Our starting design is a 123-residue nanobody set against leptin from percomorph fish. Its CDR2 and nearby framework lie on a largely hydrophobic patch of helix and loop, with CDR1 and CDR3 reaching alongside.

Target sequence: MDYTLALLFSLMHILHVTTAAPLPPEVVKMKTKVKGMSELLVRRLNEDLQIPSGPTFSPQANDMDGLSSIITVLNGYNSLISDSLTGVSQVKSDMSSLTGYLDQWRSGHCPEQQAKVLVPAPLEELQRRKHFTHTVSFEALMRTKKFLKELLKNLDHLKTC

Starting design: QLQLVETGGGLVKPGGSLRLSCVVSGFTLSLYLMAWVRQAPGKELEWVSSIMGGGRLKYYEDSVKGRFTISTDNAKNTLYLQMSSLKPEDTAVYYCARVDLGSVDSPDEKVHWGQGTQVTVSS

Computed backbone of the complex, before any changes:
Amino acid sequence: MDYTLALLFSLMHILHVTTAAPLPPEVVKMKTKVKGMSELLVRRLNEDLQIPSGPTFSPQANDMDGLSSIITVLNGYNSLISDSLTGVSQVKSDMSSLTGYLDQWRSGHCPEQQAKVLVPAPLEELQRRKHFTHTVSFEALMRTKKFLKELLKNLDHLKTC
Amino acid sequence: QLQLVETGGGLVKPGGSLRLSCVVSGFTLSLYLMAWVRQAPGKELEWVSSIMGGGRLKYYEDSVKGRFTISTDNAKNTLYLQMSSLKPEDTAVYYCARVDLGSVDSPDEKVHWGQGTQVTVSS
């Protein structure tokens, strides 16, 4: 058996994998930061608030189609979570930190947005339910958790703009 | 078959206490937003208290804070409302409710109601 050929073949495979075009370092840092912030949020929703994984609206692909869509969805849910609920202030602050980071990234690395992203119909419908603020807040928390889990699942395909 | 059955209502003097129970069947209580809702004679429905599944996140209407406690026993699929320091203003039919806010096709929240239990606070 020729170990020299096997070694060379293995090196050629390693070189082909390692010479694939890597993501720019600032994009790797951005996705790592988004990953960390989203994981912290999901942990707080699960462990601190014990938000259930019950039936709720599933995010659509278009809801994560670009940073403006992600910011629109998360800010929309954050605004629906009432400050009067006990224990939500840290989650709301962390959501604002995530969307603030994404907005700062977008402003520094992306062309100026020409048109506003439309509010998804499920979010718009929830925003119109003003009579039951606490029930809307509970639903917003459930949808936030599900949205962040889907974002984490698709992080490798996250658009940088 | 989805069912919500309230018990524990009755006549009580001001300052007294009652514990309402709601036994649910056809679904797992800990996965849903559950509520107690009351209706006094001639008045609109009033949302008294709500609990998100698992029991950590709770809501109380201002007039019952510190007097009422919502809780669950998930092993028994039972929702509770412990009422203390009862006042005549608490007189109402109390309903157990499951709130479904996930539908995009409904203009209003979908609410599944029990049949209610009467609470009367009187001298």

Numbering is sequential along each chain, not by an antibody scheme. Binder L33, M52 and L57 gather around target F138, while binder W47, S50 and Y59 meet target H134. Binder R56 hydrogen-bonds to the backbone of target D48, and the backbone of binder S103 to target R129. Every structure and binding effect here is computed, so treat each as a plausible guess rather than a measurement. Each variant is compared with the parent, the best design so far, and all substitutions are in the binder.

Is Y32L/L101Y expected to increase affinity for the target?

Result: No; a large decrease is expected. In the parent, Y32 in CDR1 rests on target P55, and L101 in CDR3 on target E139. The variant has no reliable pose, so we cannot tell whether losing one ring or adding the other does the harm.

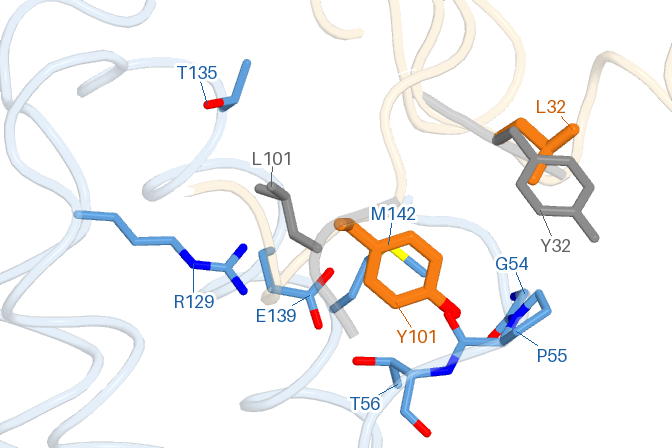
Y32L/L101Y laid onto the parent's pose near target P55 and E139, with old side chains gray, new ones orange and target residues blue. Only one of the repeated predictions is pictured each time, with dashes for its possible hydrogen bonds; a bond that most other predictions lack is treated as absent in the text.

Is L33F/D108E an upgrade?

Result: No, a steep predicted downgrade. L33 in CDR1 sits against target T135 and F138, whereas D108 in CDR3 makes no lasting contact. A phenyl ring may crowd that helix, but the variant cannot be placed with confidence and neither substitution is tested alone.

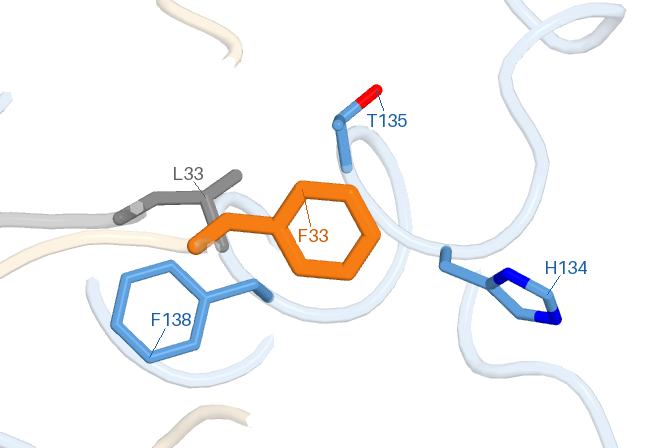
L33F beside target H134, T135 and F138.

What does S106D/E109P do to the interaction?

Result: It is predicted to loosen it. In the parent's CDR3, S106 only grazes target R129 and E109 has no steady partner. These contacts explain little, and the new pose is uncertain; perhaps the substitutions disturb the loop's shape.

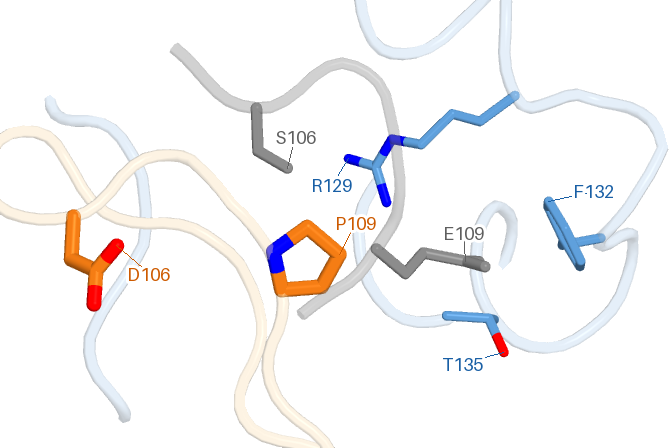
S106D/E109P near target R129, F132 and T135.

With L57V, would you call the binder stronger or weaker?

Result: Stronger, as modelled, and this becomes the parent. Leucine at this CDR2 position touches target L85 and F138; valine keeps both and adds L49 and L141. The backbones of binder R56 and K58 gain hydrogen bonds to target T86, although R56 leaves target Q50 and binder S103 loses its bond to target R129. The shorter side chain plausibly lets CDR2 settle closer.

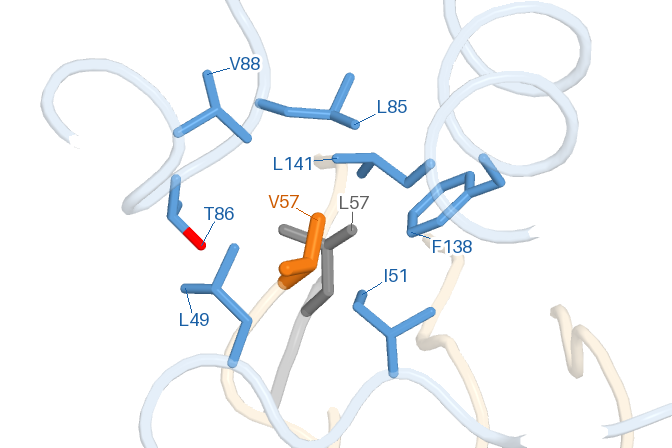
L57V among target L49, L85, T86, F138 and L141.

Should we expect M52W to raise affinity?

Result: No; a sharp drop is expected. M52 in CDR2 fits among target I51, P52, F138 and M142. Tryptophan yields no trustworthy pose, suggesting that its rigid double ring cannot fit where a flexible methionine does.

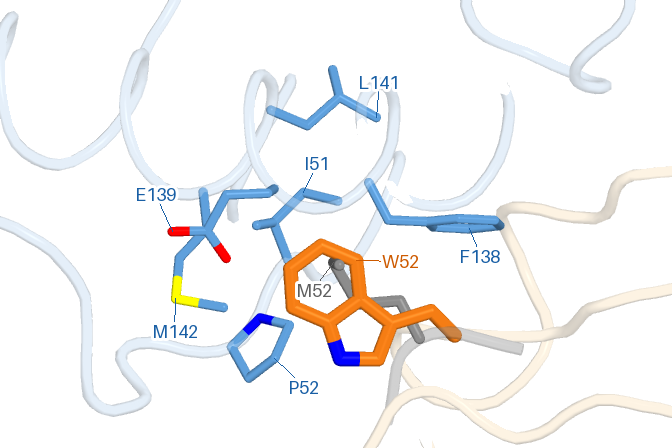
M52W among target I51, P52, F138 and M142.

Does L31N/V57I/V104L count as an upgrade?

Result: No, a predicted downgrade. Binder I57 trades target L141 for I51, which binder M52 loses. N31 in CDR1 stays marginal, and L104 in CDR3 adds target P122 while keeping target F57. Isoleucine's extra carbon may jostle its neighbours, though we cannot separate the three effects.

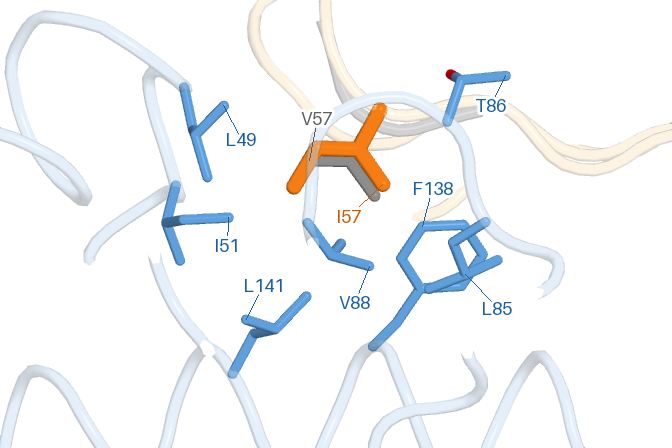
V57I among target L49, I51, L85 and F138.

How does M52F/G54Q affect the interaction?

Result: It loosens it, by prediction. Binder F52 gives up target P52 and M142 for L85 and L141, while Q54, also in CDR2, leans on target Q50. Binder S50 and V57 lose target F138, and binder R56 loses its bond to target T86. As with tryptophan, a ring may displace the surrounding packing.

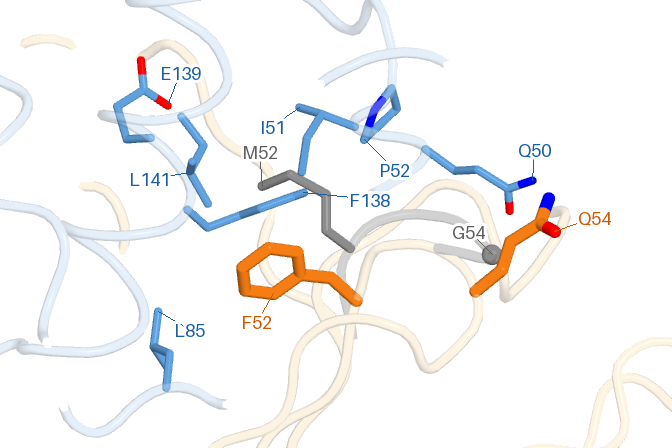
M52F/G54Q near target Q50, I51, L85 and F138.

Would S103R make a stronger or weaker binder?

Result: Neither; predicted binding is comparable, and the parent stays. S103 in CDR3 has no steady contact in this parent, and arginine merely brushes target F57 and R143. The added positive charge finds no acidic partner.

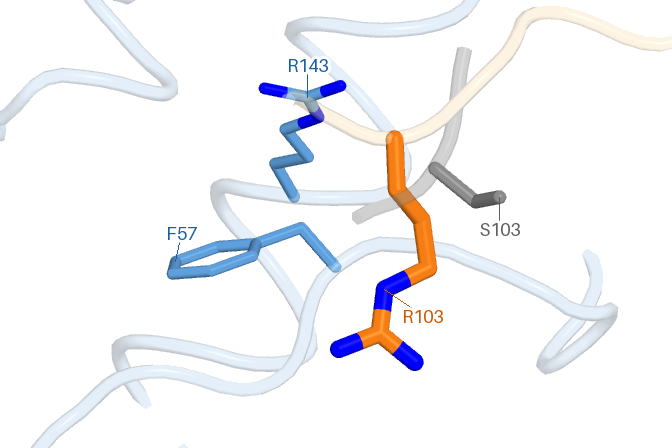
S103R near target F57 and R143.

Is V57F expected to increase affinity?

Result: No; a large decrease is expected. Binder V57 nestles among target L49, L85, F138 and L141, and with phenylalanine no dependable pose emerges. Being hydrophobic is apparently not enough when room is limited.

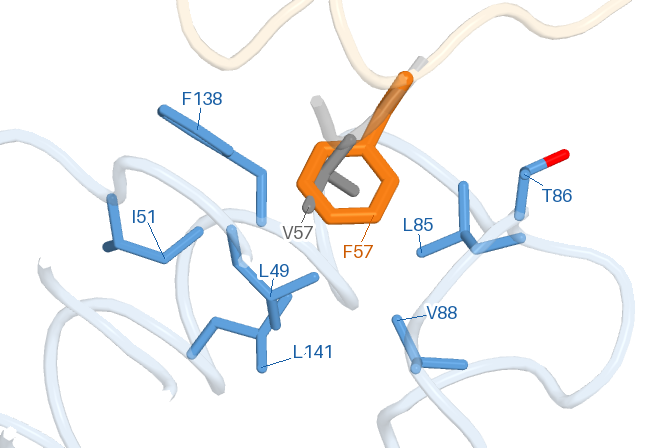
V57F among target L49, L85, F138 and L141.

Is L29I/G102I/V104D an upgrade?

Result: Yes, a predicted upgrade, and all three carry forward. Binder D104 keeps valine's contact with target F57 and adds hydrogen bonds to the side chain and backbone of target S58, which a valine side chain cannot do. Binder I102 rests on target F57 and R129, which glycine only skimmed, and binder S103 settles on target P55 and T56. Position 29 in CDR1 stays out of contact. The new bonds are a likely explanation, though no substitution is isolated.

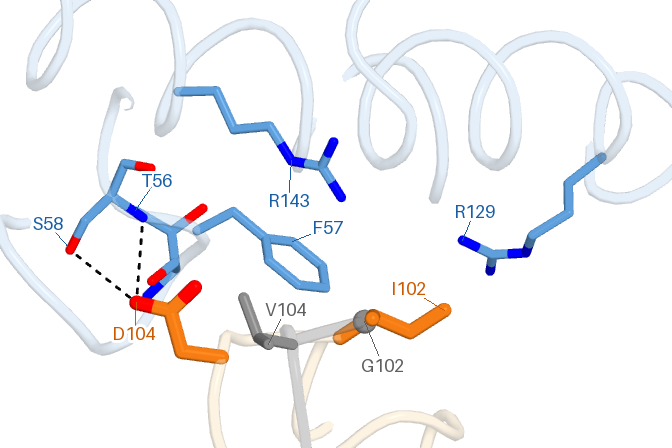
G102I/V104D beside target F57, S58 and R129.

What happens to the interaction with V57L/E109P?

Result: It is predicted to loosen greatly. In this parent, E109 forms a salt bridge with target R129 and a hydrogen bond to target T135; proline can only lie against R129. Binder L57 trades target L85 for I51, and hydrogen bonds to target T86 and S58 are lost. Either substitution could be costly.

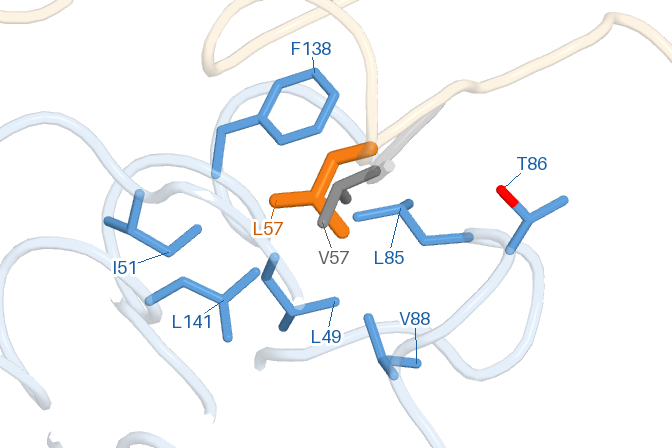
V57L near target L49, I51, L85 and T86.

With V57L alone, is the binder stronger or weaker?

Result: Much weaker, as modelled. Again leucine shifts from target L85 to I51, and binder R56 loses its backbone bond to target T86. Leucine thus suffices for a large loss without the proline, probably by holding CDR2 off that target loop.

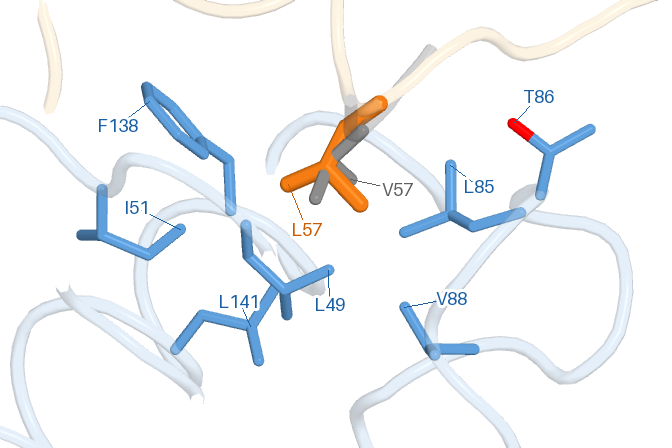
V57L among target I51, L85, T86 and F138.

Do we expect L31G/I102G to increase affinity?

Result: Yes, an increase is expected, giving a new parent. Binder position 31 hardly reaches target P52 either way, and restoring G102 gives up packing against target F57 and R129. Meanwhile binder L33, S50 and D104 gain packing with target T135, H134 and S58, respectively. Less bulk may let the loops seat better, though the credit cannot be divided. Notice that the earlier gain survives without I102.

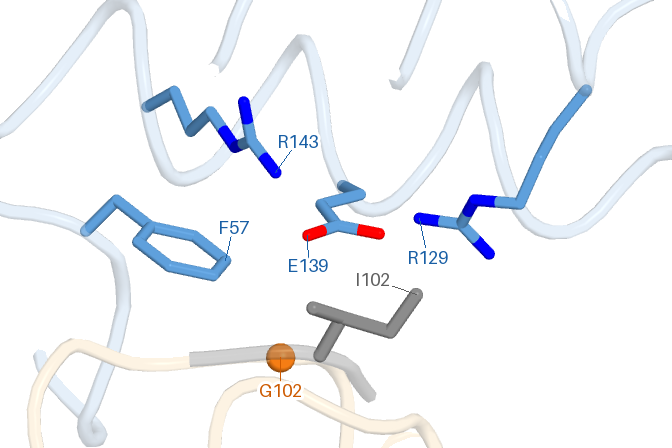
I102G near target F57, R129 and E139.

Is M52L an upgrade?

Result: No, more of a predicted sidegrade, so methionine stays. Leucine meets the same target residues, I51, P52, F138 and M142. This pocket seems content with a nonaromatic hydrophobic side chain of similar size.

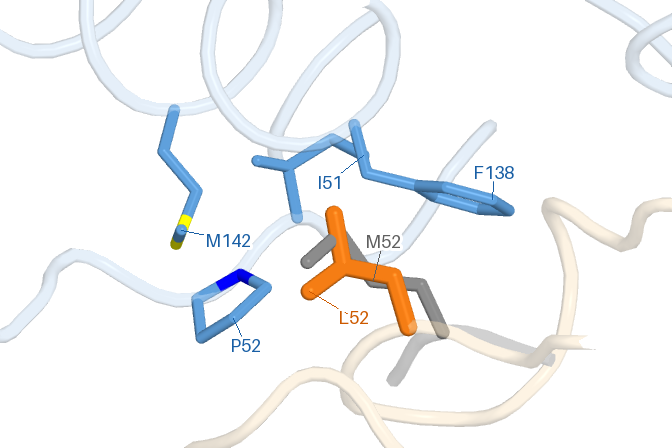
M52L among target I51, P52, F138 and M142.

What does M52Y/S103E do to the interaction?

Result: It loosens it sharply in the prediction. Binder Y52 gains a hydrogen bond to the backbone of target F138 but loses target I51, and binder E103 leaves target P55 and T56. Binder R56 and D104 each lose a bond, to target T86 and S58 respectively. Another ring at 52 is suspect, but the glutamate may also unseat CDR3.

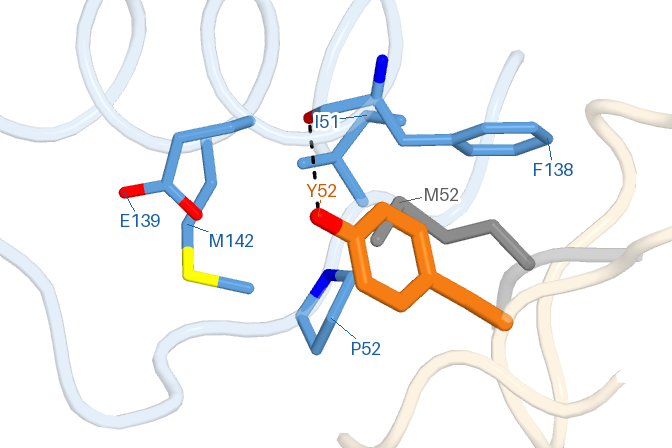
M52Y beside target P52, F138 and M142.

Would you call G53A/G55Y/Y59H stronger or weaker?

Result: Far weaker, by prediction. Binder Y59 lies on target H134 and F138; histidine loses F138 but hydrogen-bonds to target S84 and T133. Binder positions 53 and 55 make little contact before or after. The contacts do not readily explain so large a loss; perhaps the CDR2 turn needs its glycines.

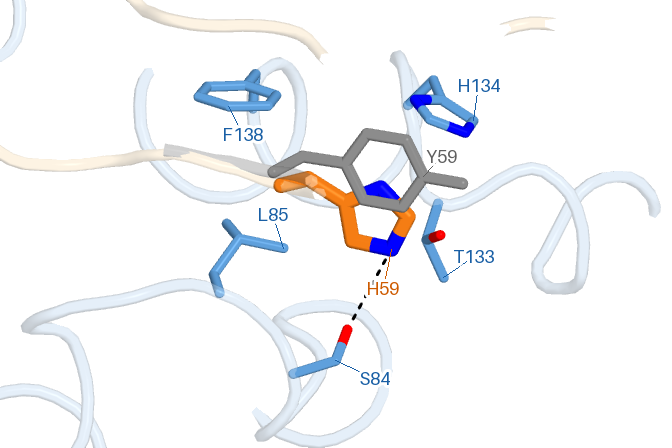
Y59H near target S84, T133, H134 and F138.

Is R56S/V57A/Y59A expected to raise affinity?

Result: No; little change is expected, and the parent stays. Binder S56 keeps the bonds to target D48 and T86. Binder A57 loses most of valine's packing, while A59 still meets target H134 and F138 and adds L85. Close approach of CDR2 may matter more than side-chain bulk.

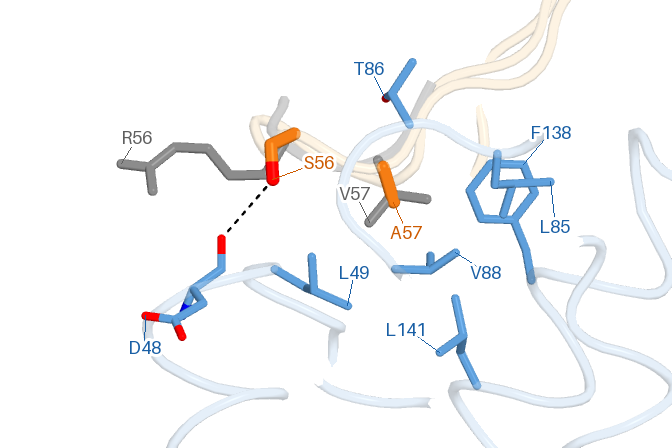
R56S/V57A near target D48, L49, T86 and F138.

The best design overall is the parent reached with L31G/I102G. It differs from the start by L29I/L31G/L57V/V104D and is predicted to bind far better, with a confidently modelled interface.

Final design: QLQLVETGGGLVKPGGSLRLSCVVSGFTISGYLMAWVRQAPGKELEWVSSIMGGGRVKYYEDSVKGRFTISTDNAKNTLYLQMSSLKPEDTAVYYCARVDLGSDDSPDEKVHWGQGTQVTVSS

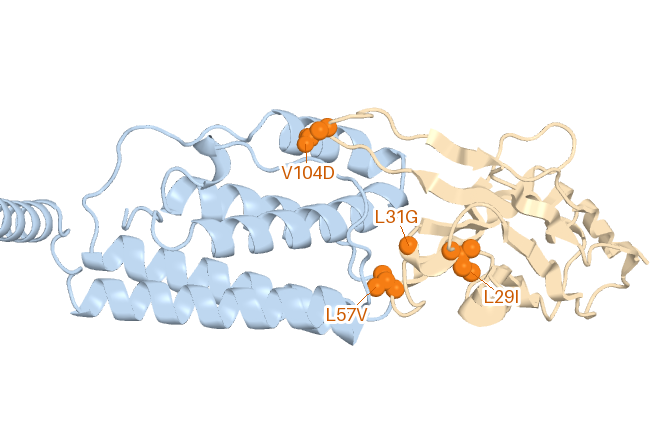
The final complex, with the target pale blue, the binder pale orange and side chains that differ from the start as orange spheres.

So what does this target want? The predictions favor compact hydrophobic side chains around target F138: leucine at binder position 33, methionine or leucine at 52, and valine at 57, where small size appears to let the CDR2 backbone bond to target T86. Binder W47, S50 and Y59 cover target H134, though positions 56, 57 and 59 tolerate being trimmed together. In CDR3, the favored design sets S103 on target P55 and T56, D104 against target S58, and E109 against target R129.

The predictions argue against aromatic rings at binder position 52 and anything larger than valine at 57. Less firmly, since the evidence comes from combined substitutions, they also discourage phenylalanine at 33, proline at 109 and replacing the glycines at 53 and 55.